Side-chain changes in a minibinder against a bacterial DUF1599 protein

The surface covered by the binder runs across several helices and a connecting loop of its target, a bacterial DUF1599 domain-containing protein. It mixes hydrophobic side chains with polar and charged ones. The 93-residue starting binder meets it mainly with helices 2 and 3 and the loop between them.

Target sequence: MTPTYKHEKLGAEVGALVDAKQAAYGDAFGKAGQVLSVLYPDGIPLAKLNDALTVVRILDKLFRIATDRDALGESPWQDVAGYALLALERQRRMKDGRQQP

Starting binder: SANLTPEETKEKADQLGDMFQDDYEILKAKVEASTFTEAEKKRHLSQLKGFNQFFQKIAKILYDGGKITADDFLDIVEYLDAQADVKAKILSN

Structure prediction before any mutation:
Amino acid sequence: MTPTYKHEKLGAEVGALVDAKQAAYGDAFGKAGQVLSVLYPDGIPLAKLNDALTVVRILDKLFRIATDRDALGESPWQDVAGYALLALERQRRMKDGRQQP
Amino acid sequence: SANLTPEETKEKADQLGDMFQDDYEILKAKVEASTFTEAEKKRHLSQLKGFNQFFQKIAKILYDGGKITADDFLDIVEYLDAQADVKAKILSN
């Protein structure tokens, strides 16, 4: 019988890569999880995953605002506005699609 | 979309799983045809296989009508970021 830990070995190599990235993020990663748990106390269903990705992108910018970590010449507020506009345009397309006979 | 029927949820979850499988097969072929060293090829192939395995587990949760916890969602974001980094290395070579 073929042992099953061939699959877990492949998973462990990805897990090590992800663990290293999470360690590099430090406390910011844990704080994002706390905010997301407040926003989605019952978990995130498939229908809301795209919004949740936008929320995480905005959260990253909010953390940068709180710590004054700007990219060269770019404002995190500009990025927040851009993400919000993209989400709004996505929502508008969904409404138009539903209302067209 | 705001509300999905169970059948629509299963269909979208299947489409998501198929997308990850297709991405995996395309990137695997590019690594195999690349100029990476054999050690780099092994590492990239192992990572790509692991990414696909993780995303298939996520697609299964969603297919079954489950919800992704906040902590598991952050893992998804990190796996997507790690996959994007690996994909960029593969496609730039």

All structures here are computed, so every effect on binding is a prediction rather than a measurement. Each step alters the binder and is compared with the best design so far, which stays in place unless a variant beats it.

Q: Binder K12, in helix 1, rests against target L46, while G50, in helix 2, just grazes target V14. What does K12F+G50V do?

A: The pair comes out behind in the prediction, with no reliable placement on the target. Valine may crowd the space glycine leaves open, but the two changes cannot be judged separately.

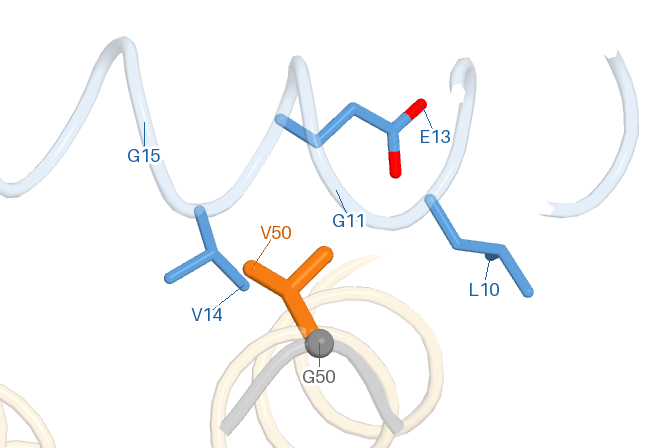
G50V is laid onto the earlier pose, with the old residue gray, the new one orange, and target residues including L10, E13 and V14 blue. The close-ups each come from a single predicted structure, whose polar contacts are dashed; the text counts only contacts that most of the models share.

Q: Binder L74, in helix 3, nestles among target F29, A32, G33 and L36. How does the aromatic replacement L74F fare?

A: It is expected to be a weaker binder, and its bound position is uncertain. A rigid ring may fit poorly so close to the target helix.

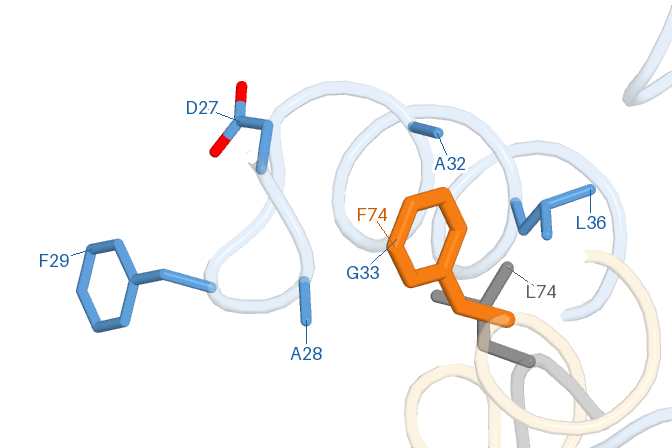
L74F is shown with target F29, A32, G33 and L36.

Q: The backbone of binder loop residue I68 forms a hydrogen bond with the backbone of target I44. What follows from I68W?

A: The change is predicted to be harmful, and no trustworthy complex emerges. Tryptophan has the same backbone groups, so the likely trouble is its bulk where the two loops meet.

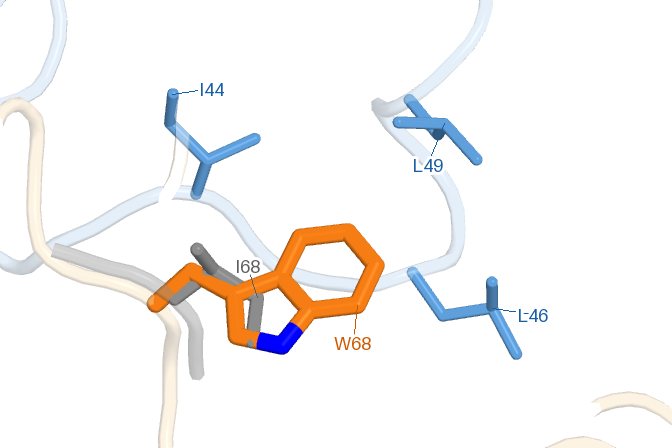
I68W appears beside target I44, L46 and L49.

Q: L74K replaces the binder leucine lying against target F29, A32, G33 and L36 with a long, flexible side chain. What is the effect?

A: It is expected to reduce affinity, and the binder's placement is unreliable. Burying a positive charge in this nonpolar patch probably costs too much.

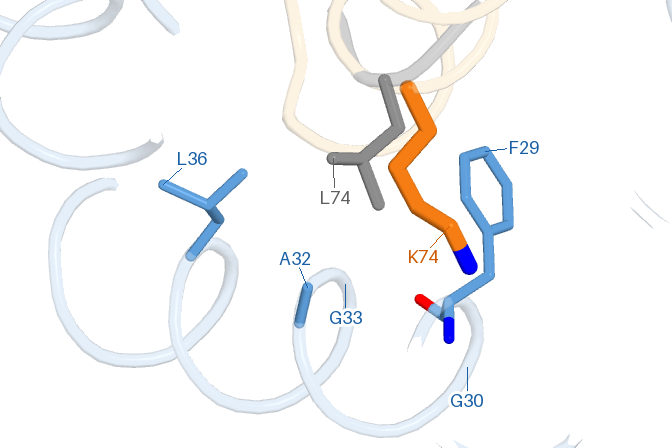
L74K is laid onto the earlier pose near target F29, G33 and L36.

Q: L74D+D81Y alters that same leucine along with binder D81, which lightly brushes target K21, Y25 and R57 from helix 3. How does it compare?

A: It is inferior by the score and yields no dependable contacts. Aspartate plausibly suits the leucine's greasy surroundings poorly, though the tyrosine could also contribute.

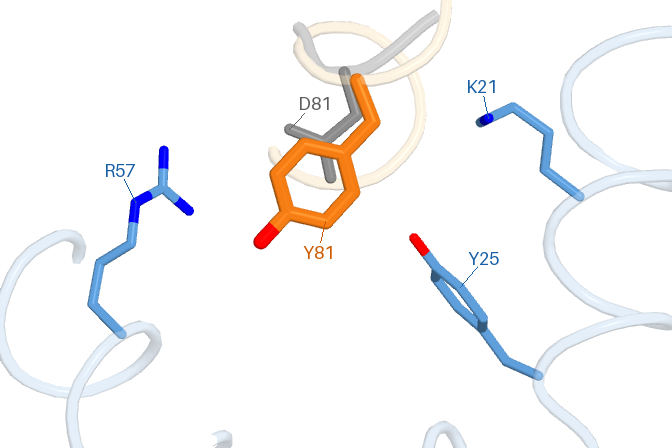
D81Y is laid onto the earlier pose beside target K21, Y25 and R57.

Q: Binder L80, in helix 3, makes only glancing contact with target L53. Does L80N matter?

A: The variant comes out behind in the prediction, without a convincing bound arrangement. So faint a contact hardly explains this. Asparagine is polar and a poorer helix former, so it may unsettle the binder itself.

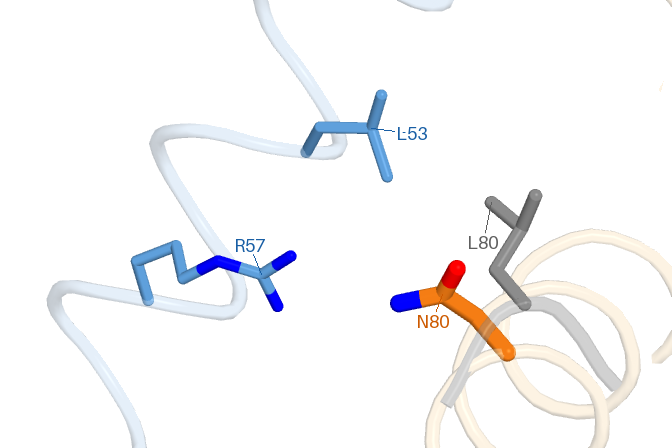
L80N is laid onto the earlier pose near target L53 and R57.

Q: In helix 3, binder A70 touches target L36 and S37, and binder V77 touches target V56. What comes of A70Q+V77M?

A: A weaker binder is expected, and how it would sit is unclear. Glutamine's polarity or methionine's length could be responsible.

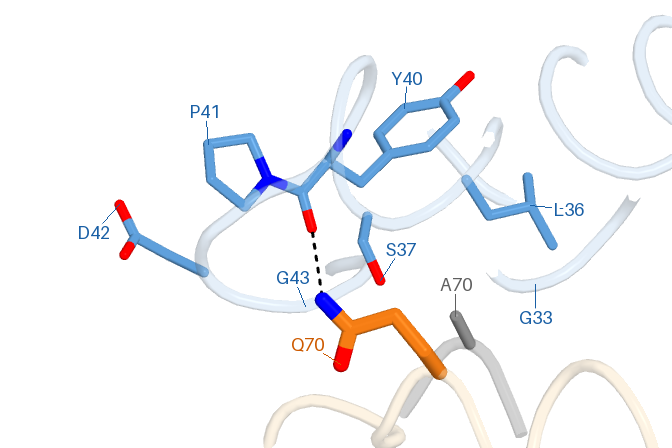
A70Q is shown with target residues including G33, L36, S37 and Y40.

Q: Binder D72, in helix 3, has no lasting contact with the target. What happens with D72E?

A: This change is predicted to be helpful and is carried forward. E72 makes no lasting contact either, while binder I68 gains target L49 and binder A70 loses target S37. The contacts offer no clear explanation, although glutamate's greater preference for helices may steady helix 3.

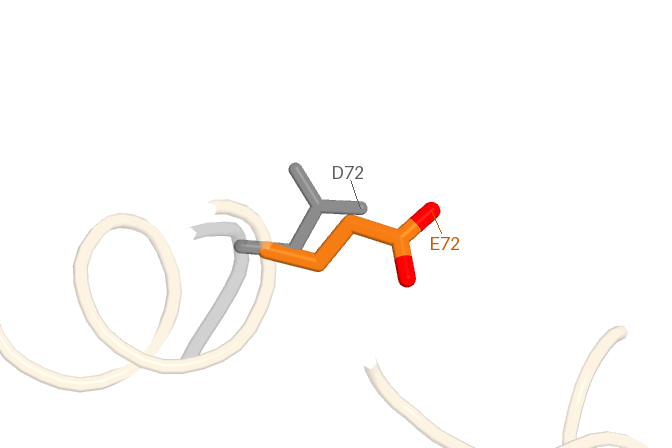
D72E is shown with no target residue close enough to draw.

Q: Binder G50 now skims target L10 and V14. How does G50L fare?

A: It is inferior by the score, even though L50 settles against target V14 and binder F73 gains target L36. The added contacts do not account for the result. Perhaps a large side chain strains the close approach of the helices.

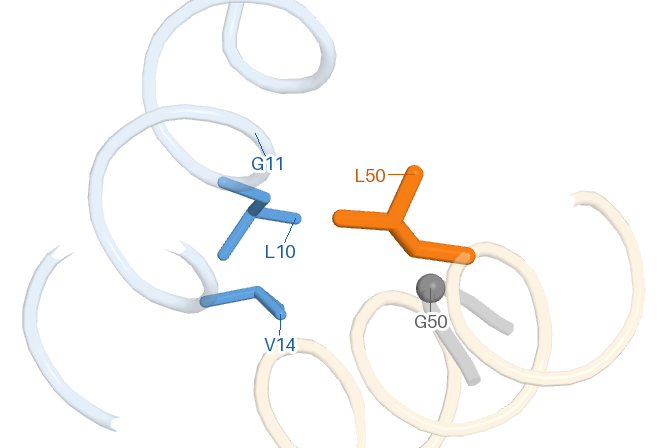
G50L appears with target L10, G11 and V14.

Q: Binder A2, in the N-terminal loop, is just within reach of target A47. What does A2F do?

A: It is expected to reduce affinity. The ring finds no stable partner, and binder D81 trades a salt bridge with target R57 for one with K21. Whether that distant shift causes the decline is unclear.

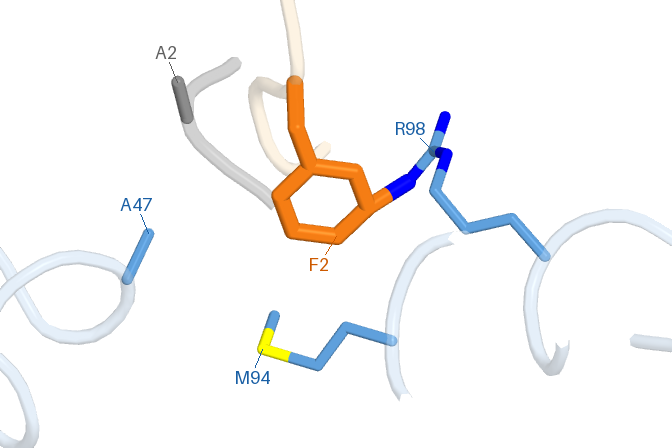
A2F is shown with target A47, M94 and R98.

Q: A2Y puts a hydroxyl-bearing ring in place of the same alanine near target A47. What is the result?

A: The change is predicted to be harmless but brings no gain, so alanine stays. Y2 only grazes target A47, and this contact does not explain why the two rings fare differently.

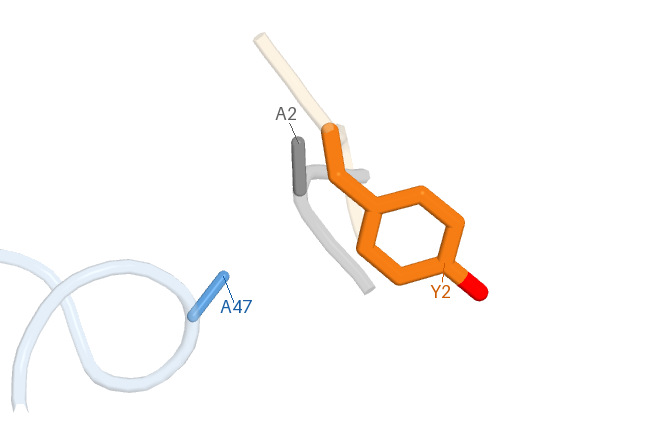
A2Y appears beside target A47.

Q: Binder L62, in helix 2, leans on target L46 and L49. How does L62A compare?

A: It comes out far behind in the prediction, and the binder cannot be placed with confidence. Alanine is probably too short to cover the two target leucines, leaving a gap in the hydrophobic interface.

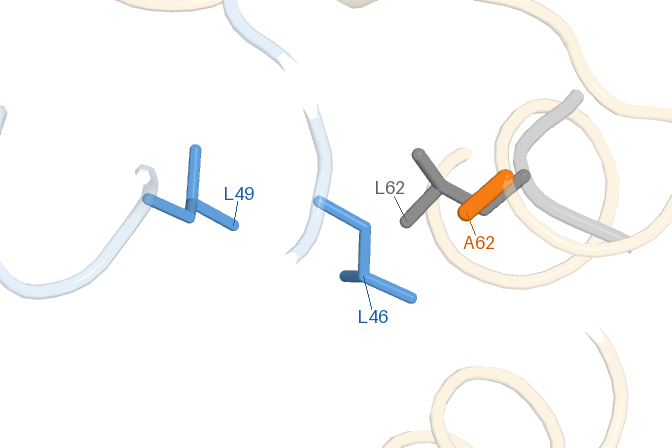
L62A is shown with target L46 and L49.

Q: Binder A70 contacts target L36 in the best design so far. What follows from A70I?

A: It is expected to enhance affinity and is kept. I70 reaches target G33, L36, S37 and I44, and binder F73 gains L36. Binder K12 loses target L46, while binder L62 and I68 lose L49. Filling the space near the start of helix 3 with a branched nonpolar side chain apparently outweighs those losses.

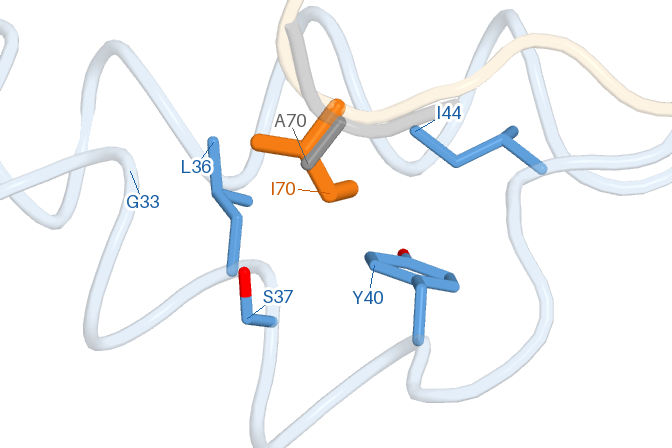
A70I appears among target G33, L36, S37, Y40 and I44.

Q: Binder L62 now rests on target L46, and binder E78, in helix 3, lies against target Q22, Y25 and F29. What does L62F+E78L do?

A: The pair is superior by the score, and both changes are carried forward. F62 covers target P45, L46 and L49, L78 adds target V18 and K21 to the glutamate's partners, and binder L80 meets target L53. Broader nonpolar contact is a plausible reason, but this step alone cannot assign the credit.

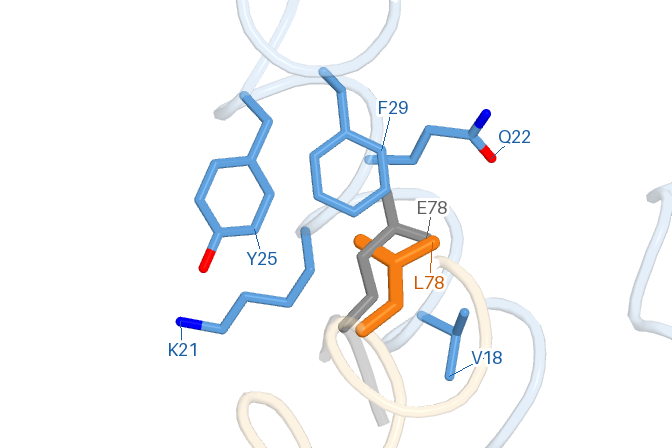
E78L is shown with target V18, K21, Q22, Y25 and F29.

Q: Binder R43, in helix 2, brushes target E13, while binder I68 both presses against target I44 and hydrogen-bonds to its backbone. How does R43K+I68L fare?

A: It comes out level in the prediction and is not adopted. K43 has no persistent contact, L68 keeps only the backbone bond, and binder Q47 gains target V14. These conservative changes may be tolerated because the bond between the loops survives.

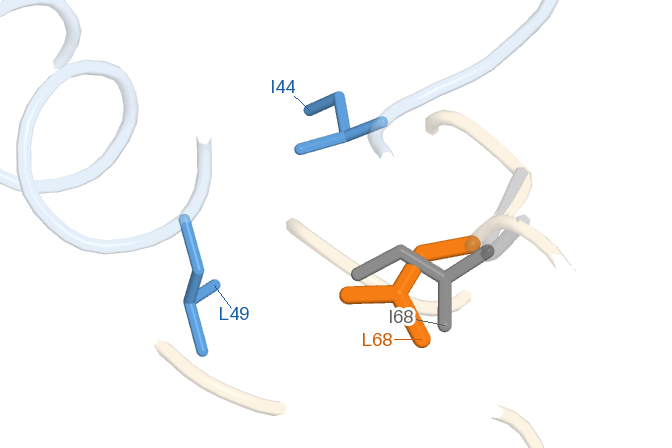
I68L appears beside target I44 and L49.

Q: Binder F62 spans target P45, L46 and L49. What happens when F62L restores leucine?

A: Affinity is expected to stay about the same, so F62 remains. Leucine touches only target L46, and binder I68 loses its packing against target I44. Since the ring is dispensable, E78L probably supplied the earlier pair's gain, perhaps by removing a charge from beside two aromatic rings.

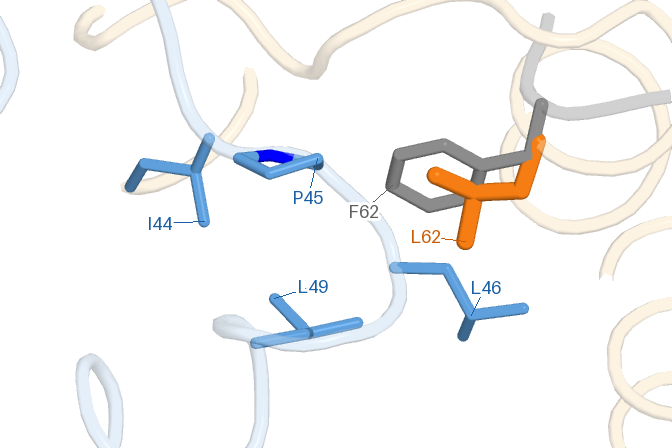
F62L is shown with target I44, P45, L46 and L49.

Q: In helix 3, binder I76 scarcely reaches target L49 and L53, and binder A82 sits against target L17. What comes of I76Y+A82D?

A: The pair is about equal by the score and is not kept. Y76 makes fuller contact with both leucines, while D82 retains target L17 and adds packing and a salt bridge with K21. Binder Q47 loses target E13 and L17, and binder D81 loses its packing with K21, so gains and losses may cancel.

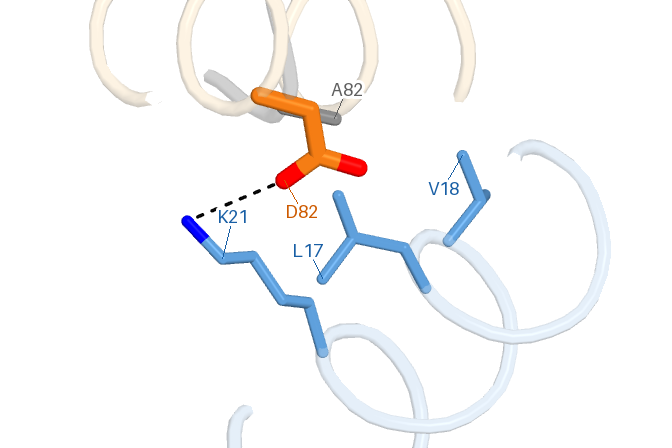
A82D appears with target L17, V18 and K21.

Q: What does I76Y do alone, replacing the binder isoleucine that grazes target L49 and L53?

A: It is predicted to be harmless, with no advantage, and I76 stays. Tyrosine again lies against both leucines, which suggests that extra contact here adds little and that A82D was also roughly neutral.

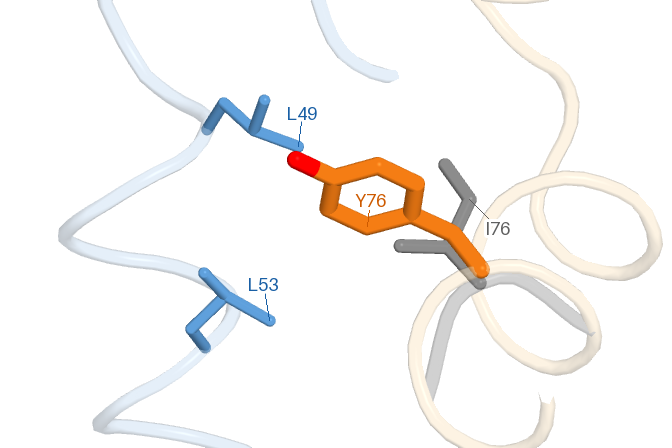
I76Y is shown with target L49 and L53.

The best design overall carries L62F+A70I+D72E+E78L. It comes out far ahead of the start in the prediction, with a confidently modelled interface.

Final binder: SANLTPEETKEKADQLGDMFQDDYEILKAKVEASTFTEAEKKRHLSQLKGFNQFFQKIAKIFYDGGKITIDEFLDIVLYLDAQADVKAKILSN

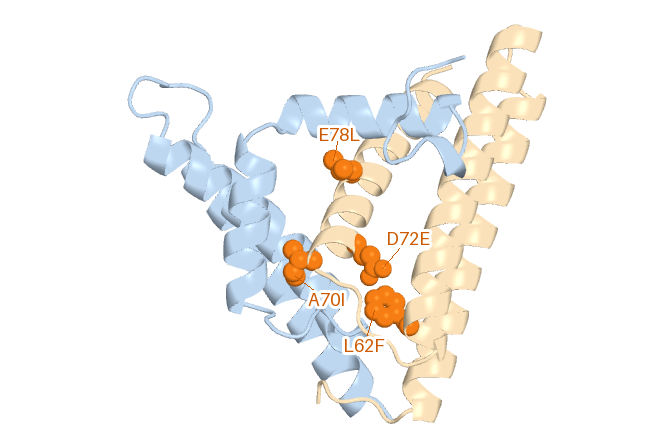
The whole final complex shows the target in pale blue and the binder in pale orange, with side chains that differ from the start as orange spheres.

The predictions favor a binder whose helix 3 presents a broad, well-fitted hydrophobic face. Isoleucine suits position 70, against target G33, L36 and I44, and leucine suits position 78, against target V18, Y25 and F29. Leucine is also preferred to the alternatives tried at 74 and 80. Binder F73, V77 and Y79 extend this face, while binder D81 and D85 form salt bridges with target R57 and K21, respectively, though none of these is tested alone. Glutamate is favored over aspartate at 72, probably for an indirect reason.

Outside helix 3, the predictions favor a substantial nonpolar side chain at binder position 62, leucine or phenylalanine, over target L46. Isoleucine or leucine at 68 preserves the backbone bond to target I44. They disfavor alanine at 62, tryptophan at 68, lysine or phenylalanine at 74, asparagine at 80, leucine at 50 and phenylalanine at 2. On this surface, predicted affinity seems to depend more on matching size and polarity to each site than on simply adding contacts.